Shaping a nanobody against a GreA/GreB family elongation factor

A lysine stands out on one strand of the target, a GreA/GreB family elongation factor from Pseudopedobacter. It offers a binder a positive charge, a long aliphatic stem and a stretch of backbone, and the starting nanobody meets it with both CDR1 and the framework. All structures here are computer models, and every outcome is a prediction drawn from them rather than a measurement.

Target sequence: MKFKVVMENLEVKLSKGVYSLLKDYLKSNSNAMPEFNKQKLAAELEKAEVLTEKTLPEGFVSVNTKLKIEEEQSGKELEFILVEPKKAKQKLNKLSILSPIGVALAGYKSGDKVSWEMPDGIRNYFIKEVTPVVN

Starting nanobody: EVQLVESGGGVVQPGGSLRLSCAASGSVLGVPTMAWYRQAPGKQRELVALINGIGRTTSADSVKGRFTISRVNAKDTVYLQMNSLRPEDTALYYCYMKNTLYRYPQEYWGQGTLVTVSS

Modelled complex:
């Protein structure tokens, strides 16, 4: 008897480039990922609507977006920019889309509540704002 | 770049109390795991107390009931309240931070603050 994964009713929309990055990430890291994260990411990639960067609606988390999010457990607000892996610069608050928080939130939108398992447990994030940035 | 600065060390009599603080300078993303370690002369560095990003704490058996780690979630500061101090608590106390929000985990150590418990 198979466990039924609890499905979120949230849309997932990804640009072709980000979709490819996440598929490769899942393939390369599946043995090292917590089961919760593996199942979540696999389900998201299966249901994702894959679009071009031009047709991806505003408000969806992707590369070159600035995010304001809230971490539920602490109430702490986080603000950062997601970028291609090669463009990550910690000093400028530019995080790779393949960072733990980038993988967790990619494809979701403003208003979504998303869970991801960090080393110290499952964290819940509320996406408050997603705005495009010019790179 | 994140730097950890400890304070609050000093000389205290047995049975006394001290409160150590560790403040992170620079931009800290999220709520990382923070901890206090100590190293006495001739001994290996040992974990004293740890607080993770969801607020759970762990303490060494030797300090349970006497030391309490805490943090202010809106600040990147961790405290160690040390009560009922004993001579064997004499050590250099180090602040530690591990942030796993980046693609590769980032670890930071402070320079340490000295605690001496003697009459």
């Amino acid at each position: 008897m198979k466990f039924k994964v609890v499905m979120e009713n949230l849309e997932v929309k990804l640009s072709k480039g980000v979709y490819s990055l996440l598929k490769d990430y899942l393939k390369s890291n599946s043995n090292a990922m917590p089961e919760f994260n593996k199942q979540k990411l696999a389900a998201e990639l299966e249901k994702a609507e894959v679009l071009t960067e031009k047709t991806l609606p505003e408000g969806f988390v992707s590369v070159n977006t600035k995010l304001k999010i809230e971490e539920e457990q602490s109430g702490k607000e986080l603000e950062f920019i997601l970028v291609e892996p090669k463009k990550a610069k910690q000093k400028l608050n530019k995080l790779s889309i393949l960072s733990p928080i980038g993988v967790a939130l990619a494809g979701y939108k403003s208003g979504d509540k998303v869970s991801w398992e960090m080393p110290d447990g499952i964290r819940n994030y509320f996406i408050k704002e997603v705005t495009p940035v010019v790179n | 770049e994140v730097q950890l600065v400890e304070s609050g060390g000093g000389v205290v009599q047995p049975g006394g109390s001290l409160r150590l603080s560790c403040a992170a300078s620079g931009s800290v993303l999220g709520v990382p795991t923070m901890a206090w370690y100590r190293q006495a002369p001739g001994k290996q560095r040992e974990l004293v107390a740890l607080i993770n990003g969801i607020g759970r704490t762990t303490s060494a058996d030797s300090v349970k009931g006497r030391f309490t780690i805490s943090r202010v979630n809106a600040k990147d500061t961790v405290y160690l309240q040390m009560n009922s101090l004993r001579p064997e608590d004499t050590a250099l106390y180090y602040c530690y931070m591990k942030n796993t929000l980046y693609r590769y985990p980032q670890e930071y150590w402070g320079q340490g603050t000295l605690v001496t418990v003697s009459s």

Residues are numbered sequentially along each chain, not by an antibody scheme. The lysine is target K76, which forms a salt bridge with binder D76. Each design mutates the parent sequence, meaning the best binder so far.

The first design is V31D+Y102F. Binder V31, in CDR1, rests against target K76 and makes a backbone hydrogen bond to R123, while Y102, in CDR3, lies against target Q90 and L95. The pair ranks lower than the parent sequence and is dropped. No reliable pose emerges, so the cost could come from the new charge, the missing hydroxyl or both.

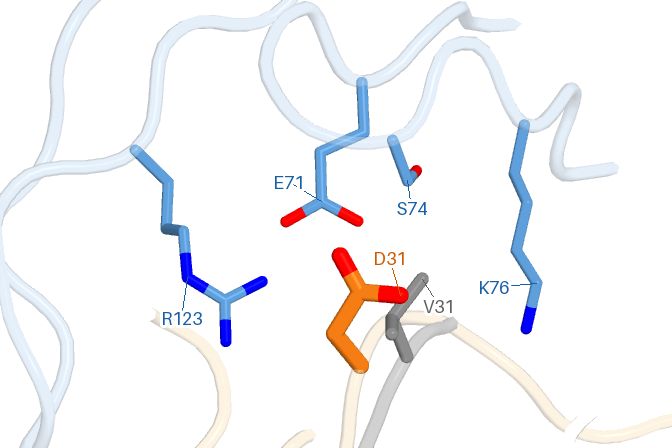
V31D near target E71, S74, K76 and R123, with the old side chain gray, the new one orange and target residues blue. Dashes in these pictures mark polar contacts in a single prediction; a bond that most other predictions lack is treated as absent in the text.

I54L alters a CDR2 residue that touches target Q73. The mutation is computed to be favorable and enters the parent sequence. L54 keeps Q73 and also reaches target G121 and R123. Leucine is the same size as isoleucine but branches one carbon farther from the backbone, which probably lets it cover more of this surface.

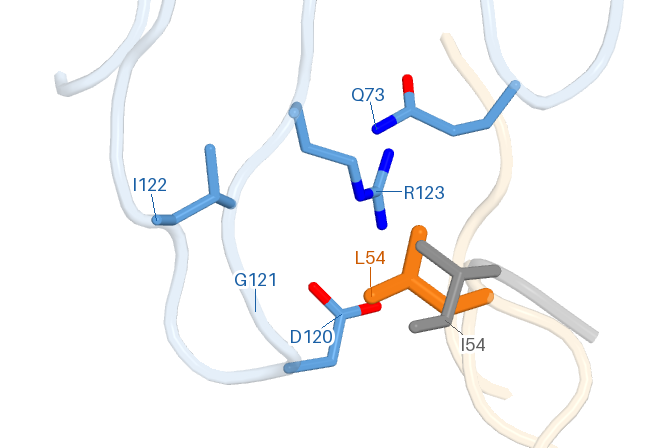
I54L beside target Q73, G121 and R123.

V31W+Y102T+R103W replaces the valine on target K76 and R123, the tyrosine on target Q90 and L95, and a CDR3 arginine lying along target L98 and S99. This design ranks far lower and is set aside. It cannot be placed with confidence. The tryptophans may be too bulky and the threonine too short, but their effects cannot be separated.

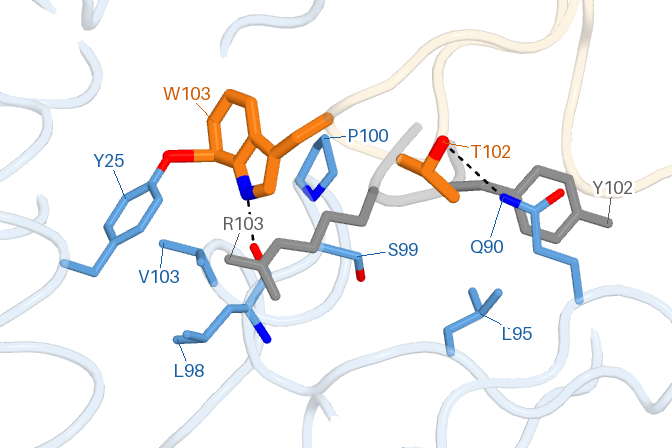
R103W and Y102T with target Q90, L95, L98 and S99.

In V28Y+G30I+L101V, both of the original CDR1 residues make backbone hydrogen bonds to target K76, and L101 in CDR3 sits against target M118. The combination is computed to be strongly unfavorable, and the parent sequence stands. Its pose is uncertain. One possibility is that a branched side chain in place of glycine keeps CDR1 from approaching the target strand.

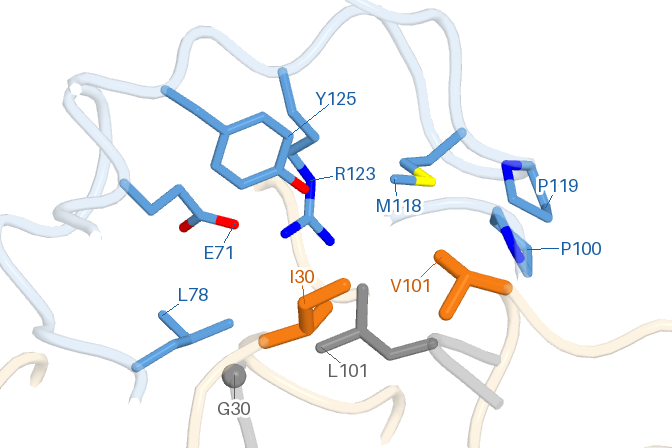
L101V and G30I laid onto the earlier design's pose, near target E71, L78, M118 and Y125.

Next comes V31T+R56S. Binder V31 contacts target K76 and R123, whereas R56, in CDR2, only grazes target D120. The design ranks higher, and both mutations are carried forward. T31 retains the backbone hydrogen bond to target R123, adds another to E71, and hydrogen bonds through its side chain to E71 and S74. S56 has no lasting contact. Threonine is nearly the shape of valine, with a hydroxyl replacing a methyl, so it can satisfy polar neighbors without needing more room. That is a plausible source of the gain, although neither mutation is tested alone.

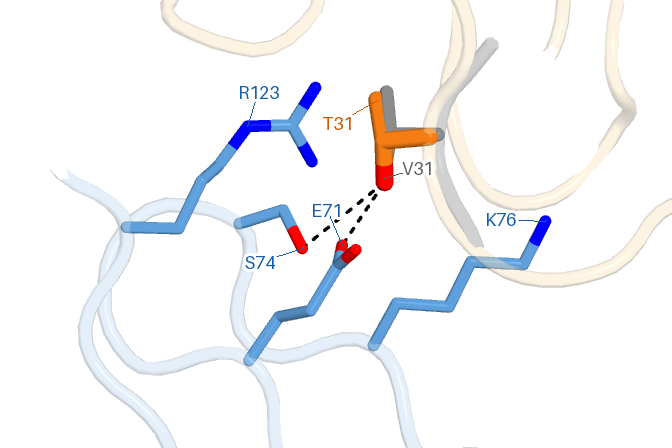
V31T among target E71, S74, K76 and R123.

V28E puts an acid at a CDR1 position that now only brushes target K76. It ranks far below the parent sequence and is discarded. Glutamate beside lysine might suggest a salt bridge, but the modeling yields no dependable pose, and the light contact of the valine does not explain so large a loss. V28 may instead help shape its own loop.

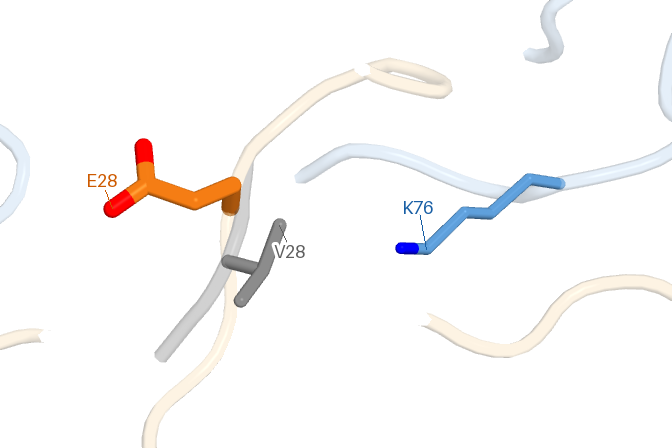
V28E laid onto the earlier design's pose, beside target K76.

Y102L exchanges the CDR3 ring that lies on target Q90 and L95 for an aliphatic side chain. The exchange is computed to be strongly unfavorable, so tyrosine stays. L102 still touches the same residues, but binder R103 loses its packing against target L98, and binder Q106 its packing against target Q90. The tyrosine thus seems to brace the surrounding loop in addition to making contacts of its own.

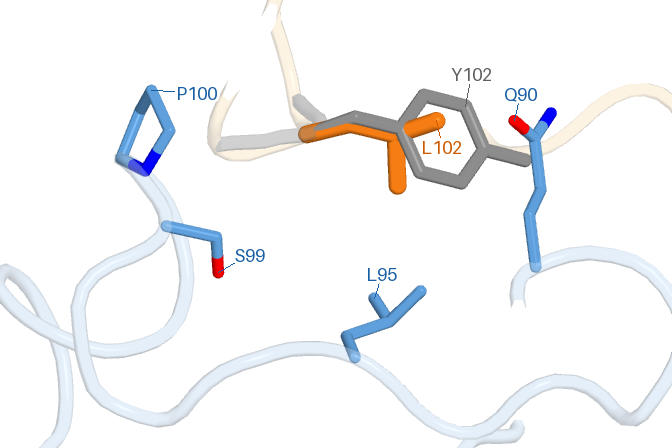
Y102L with target Q90, L95, S99 and P100.

L101P replaces the neighboring leucine, which leans on target M118. The design ranks far lower and is not kept. No convincing complex is found. Proline restricts the backbone, removes its amide hydrogen and has little reach, any of which could disturb CDR3.

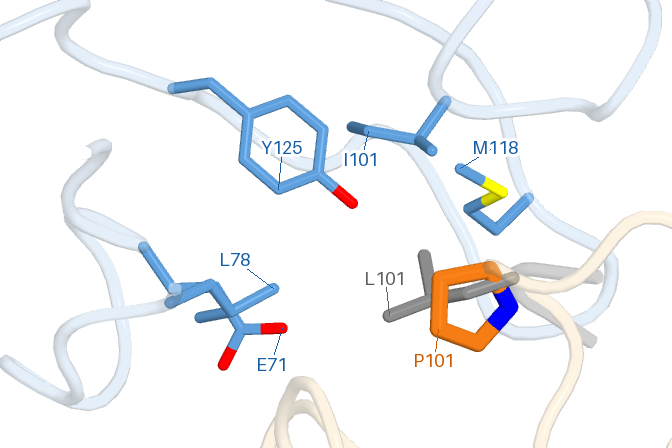
L101P laid onto the earlier design's pose, near target L78, I101, M118 and Y125.

G53A+L54Y+L101M spans CDR2 and CDR3. Binder G53 makes a backbone hydrogen bond to target D120, L54 now covers target Q73, D120, G121 and R123, and L101 meets target M118. Together the mutations are computed to be highly unfavorable, and none is retained. Without a trustworthy pose the cause stays open, though added bulk at 53 and 54 could crowd the target's turn around D120.

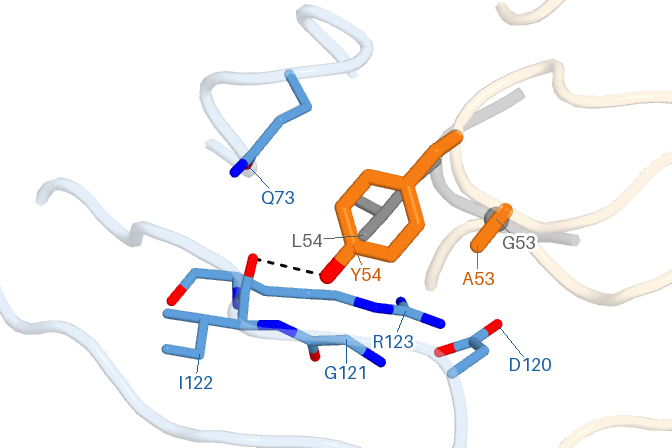
L54Y and G53A beside target Q73, D120, G121 and R123.

G30K+L101F+Y102D changes the glycine bonded to target K76, the leucine on target M118 and the tyrosine on target Q90 and L95. The result ranks far lower, leaving the parent sequence unchanged. Its placement is unresolved. A lysine close to target K76 and an acid against target L95 both look chemically mismatched, so the design says little about phenylalanine at 101.

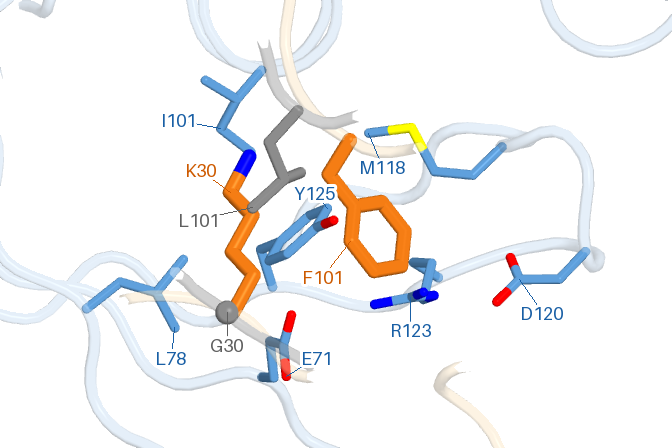
L101F and G30K laid onto the earlier design's pose, with target E71, L78, M118 and Y125.

L101Y+R103L+Y108Q lies wholly in CDR3. Binder L101 touches target M118, and R103 touches target L98 and S99. Y108, hydrogen bonded to target Q90 at the start, has no steady partner by now. This design ranks higher and becomes the parent sequence. Y101 packs among target E71, L78, I101, M118 and Y125 and hydrogen bonds to E71, R123 and Y125. L103 only skims target S96, L98, S99 and P100, and Q108 makes no stable contact. Tyrosine appears well matched to a hydrophobic pocket with a polar rim, though the gain belongs to the mutations as a group.

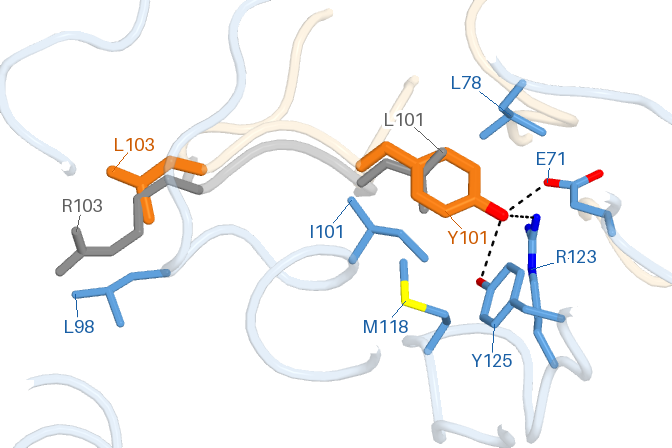
L101Y and R103L with target E71, L78, L98, I101, M118, R123 and Y125.

L103R restores the arginine where leucine lightly touches target S96 and L98 through P100. The reversal is computed to be unfavorable, and leucine remains. R103 again lies against target L98 and S99, but binder Q106 loses its hydrogen bond to target Q90. This comparison isolates a preference for leucine in the current loop, and it suggests that closer packing at one position can cost a more useful interaction nearby.

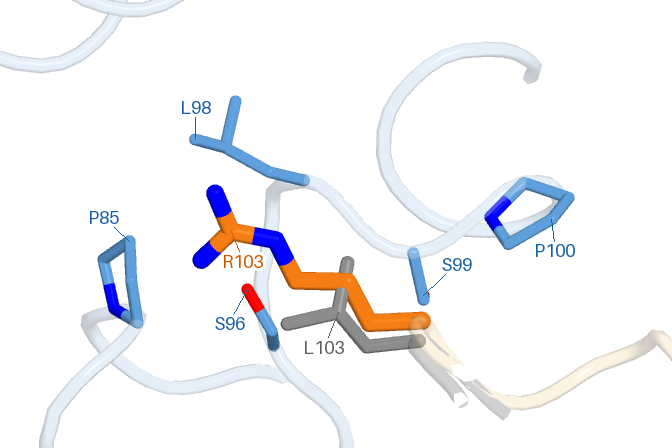
L103R near target S96, L98, S99 and P100.

G53P alters the CDR2 glycine that makes a backbone hydrogen bond to target D120. It ranks far lower and is dropped. The model gives no firm pose. Glycine allows close approach and unusual backbone angles, and a need for either would fit both this result and the earlier design containing G53A.

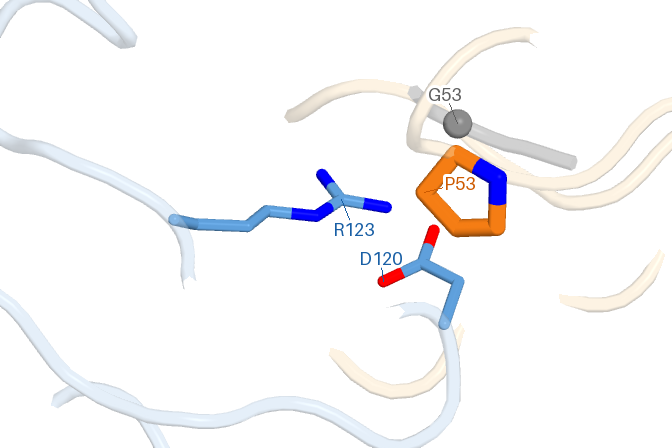
G53P laid onto the earlier design's pose, beside target D120 and R123.

Y101W+Y102F changes the tyrosine in the pocket by target M118 and the tyrosine on target Q90 and L95. The pair is computed to be strongly unfavorable, so both tyrosines are kept. F102 holds the same partners as before. W101 packs against target I69, L78, F80, L95, I101 and Y125, but the hydrogen bonds of Y101 are gone. CDR1 contacts shift too: binder L29 trades target L78 for N93, and T31 gains a hydrogen bond to target R123 while losing its bond to S74 and its backbone bond to E71. Extra hydrophobic contact apparently fails to repay the disrupted polar network, although F102 may share the blame.

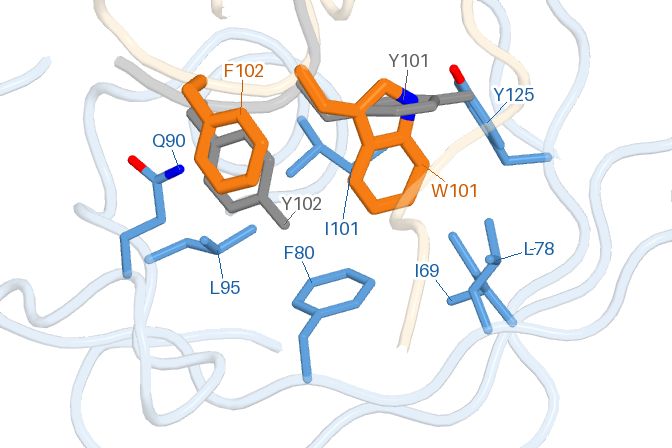
Y101W and Y102F with target I69, L78, F80, Q90, L95, I101 and Y125.

T31Y replaces the CDR1 threonine bonded to target E71, S74 and R123. The design ranks far below the parent sequence and is rejected. No reliable pose is obtained. Tyrosine keeps a hydroxyl but carries it at the end of a large ring, and a site with little spare room would fit both this outcome and that of the design containing V31W.

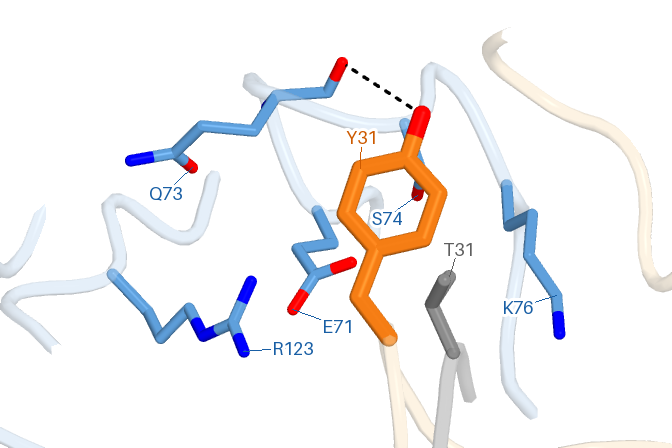
T31Y among target E71, Q73, S74, K76 and R123.

The best design overall therefore carries V31T+I54L+R56S+L101Y+R103L+Y108Q. It ranks far higher than the starting nanobody, and its interface is predicted with confidence.

Final sequence: EVQLVESGGGVVQPGGSLRLSCAASGSVLGTPTMAWYRQAPGKQRELVALINGLGSTTSADSVKGRFTISRVNAKDTVYLQMNSLRPEDTALYYCYMKNTYYLYPQEQWGQGTLVTVSS

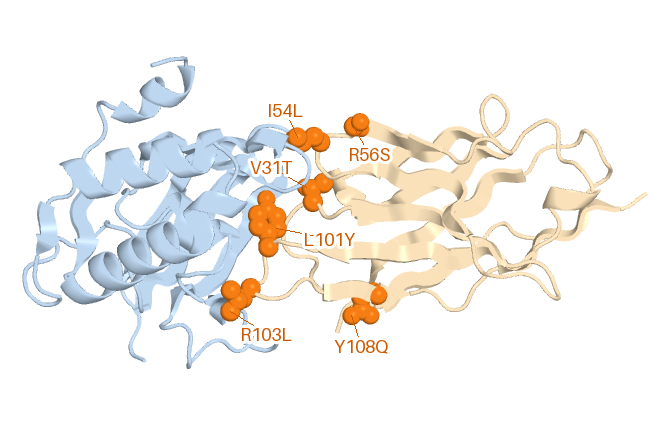
The whole final complex, with the target pale blue, the binder pale orange and side chains that differ from the start as orange spheres.

Against this target, the predictions favor a binder that fills the pocket by target L78, I101 and M118 while satisfying the polar groups around E71. Tyrosine at binder 101 does both, and a small hydroxyl-bearing threonine at 31 joins the same network. Around them, the models favor tyrosine at 102 against target Q90 and L95, leucine over isoleucine at 54, and leucine over arginine at 103, with binder Q106 bonded to target Q90. Binder V28, G30 and D76 hold target K76, and binder G53 holds target D120, so these are worth preserving. The predictions disfavor large rings at 31, glutamate at 28, proline at 53 or 101, leucine at 102, and trading both interface tyrosines for aromatics that lack a hydroxyl.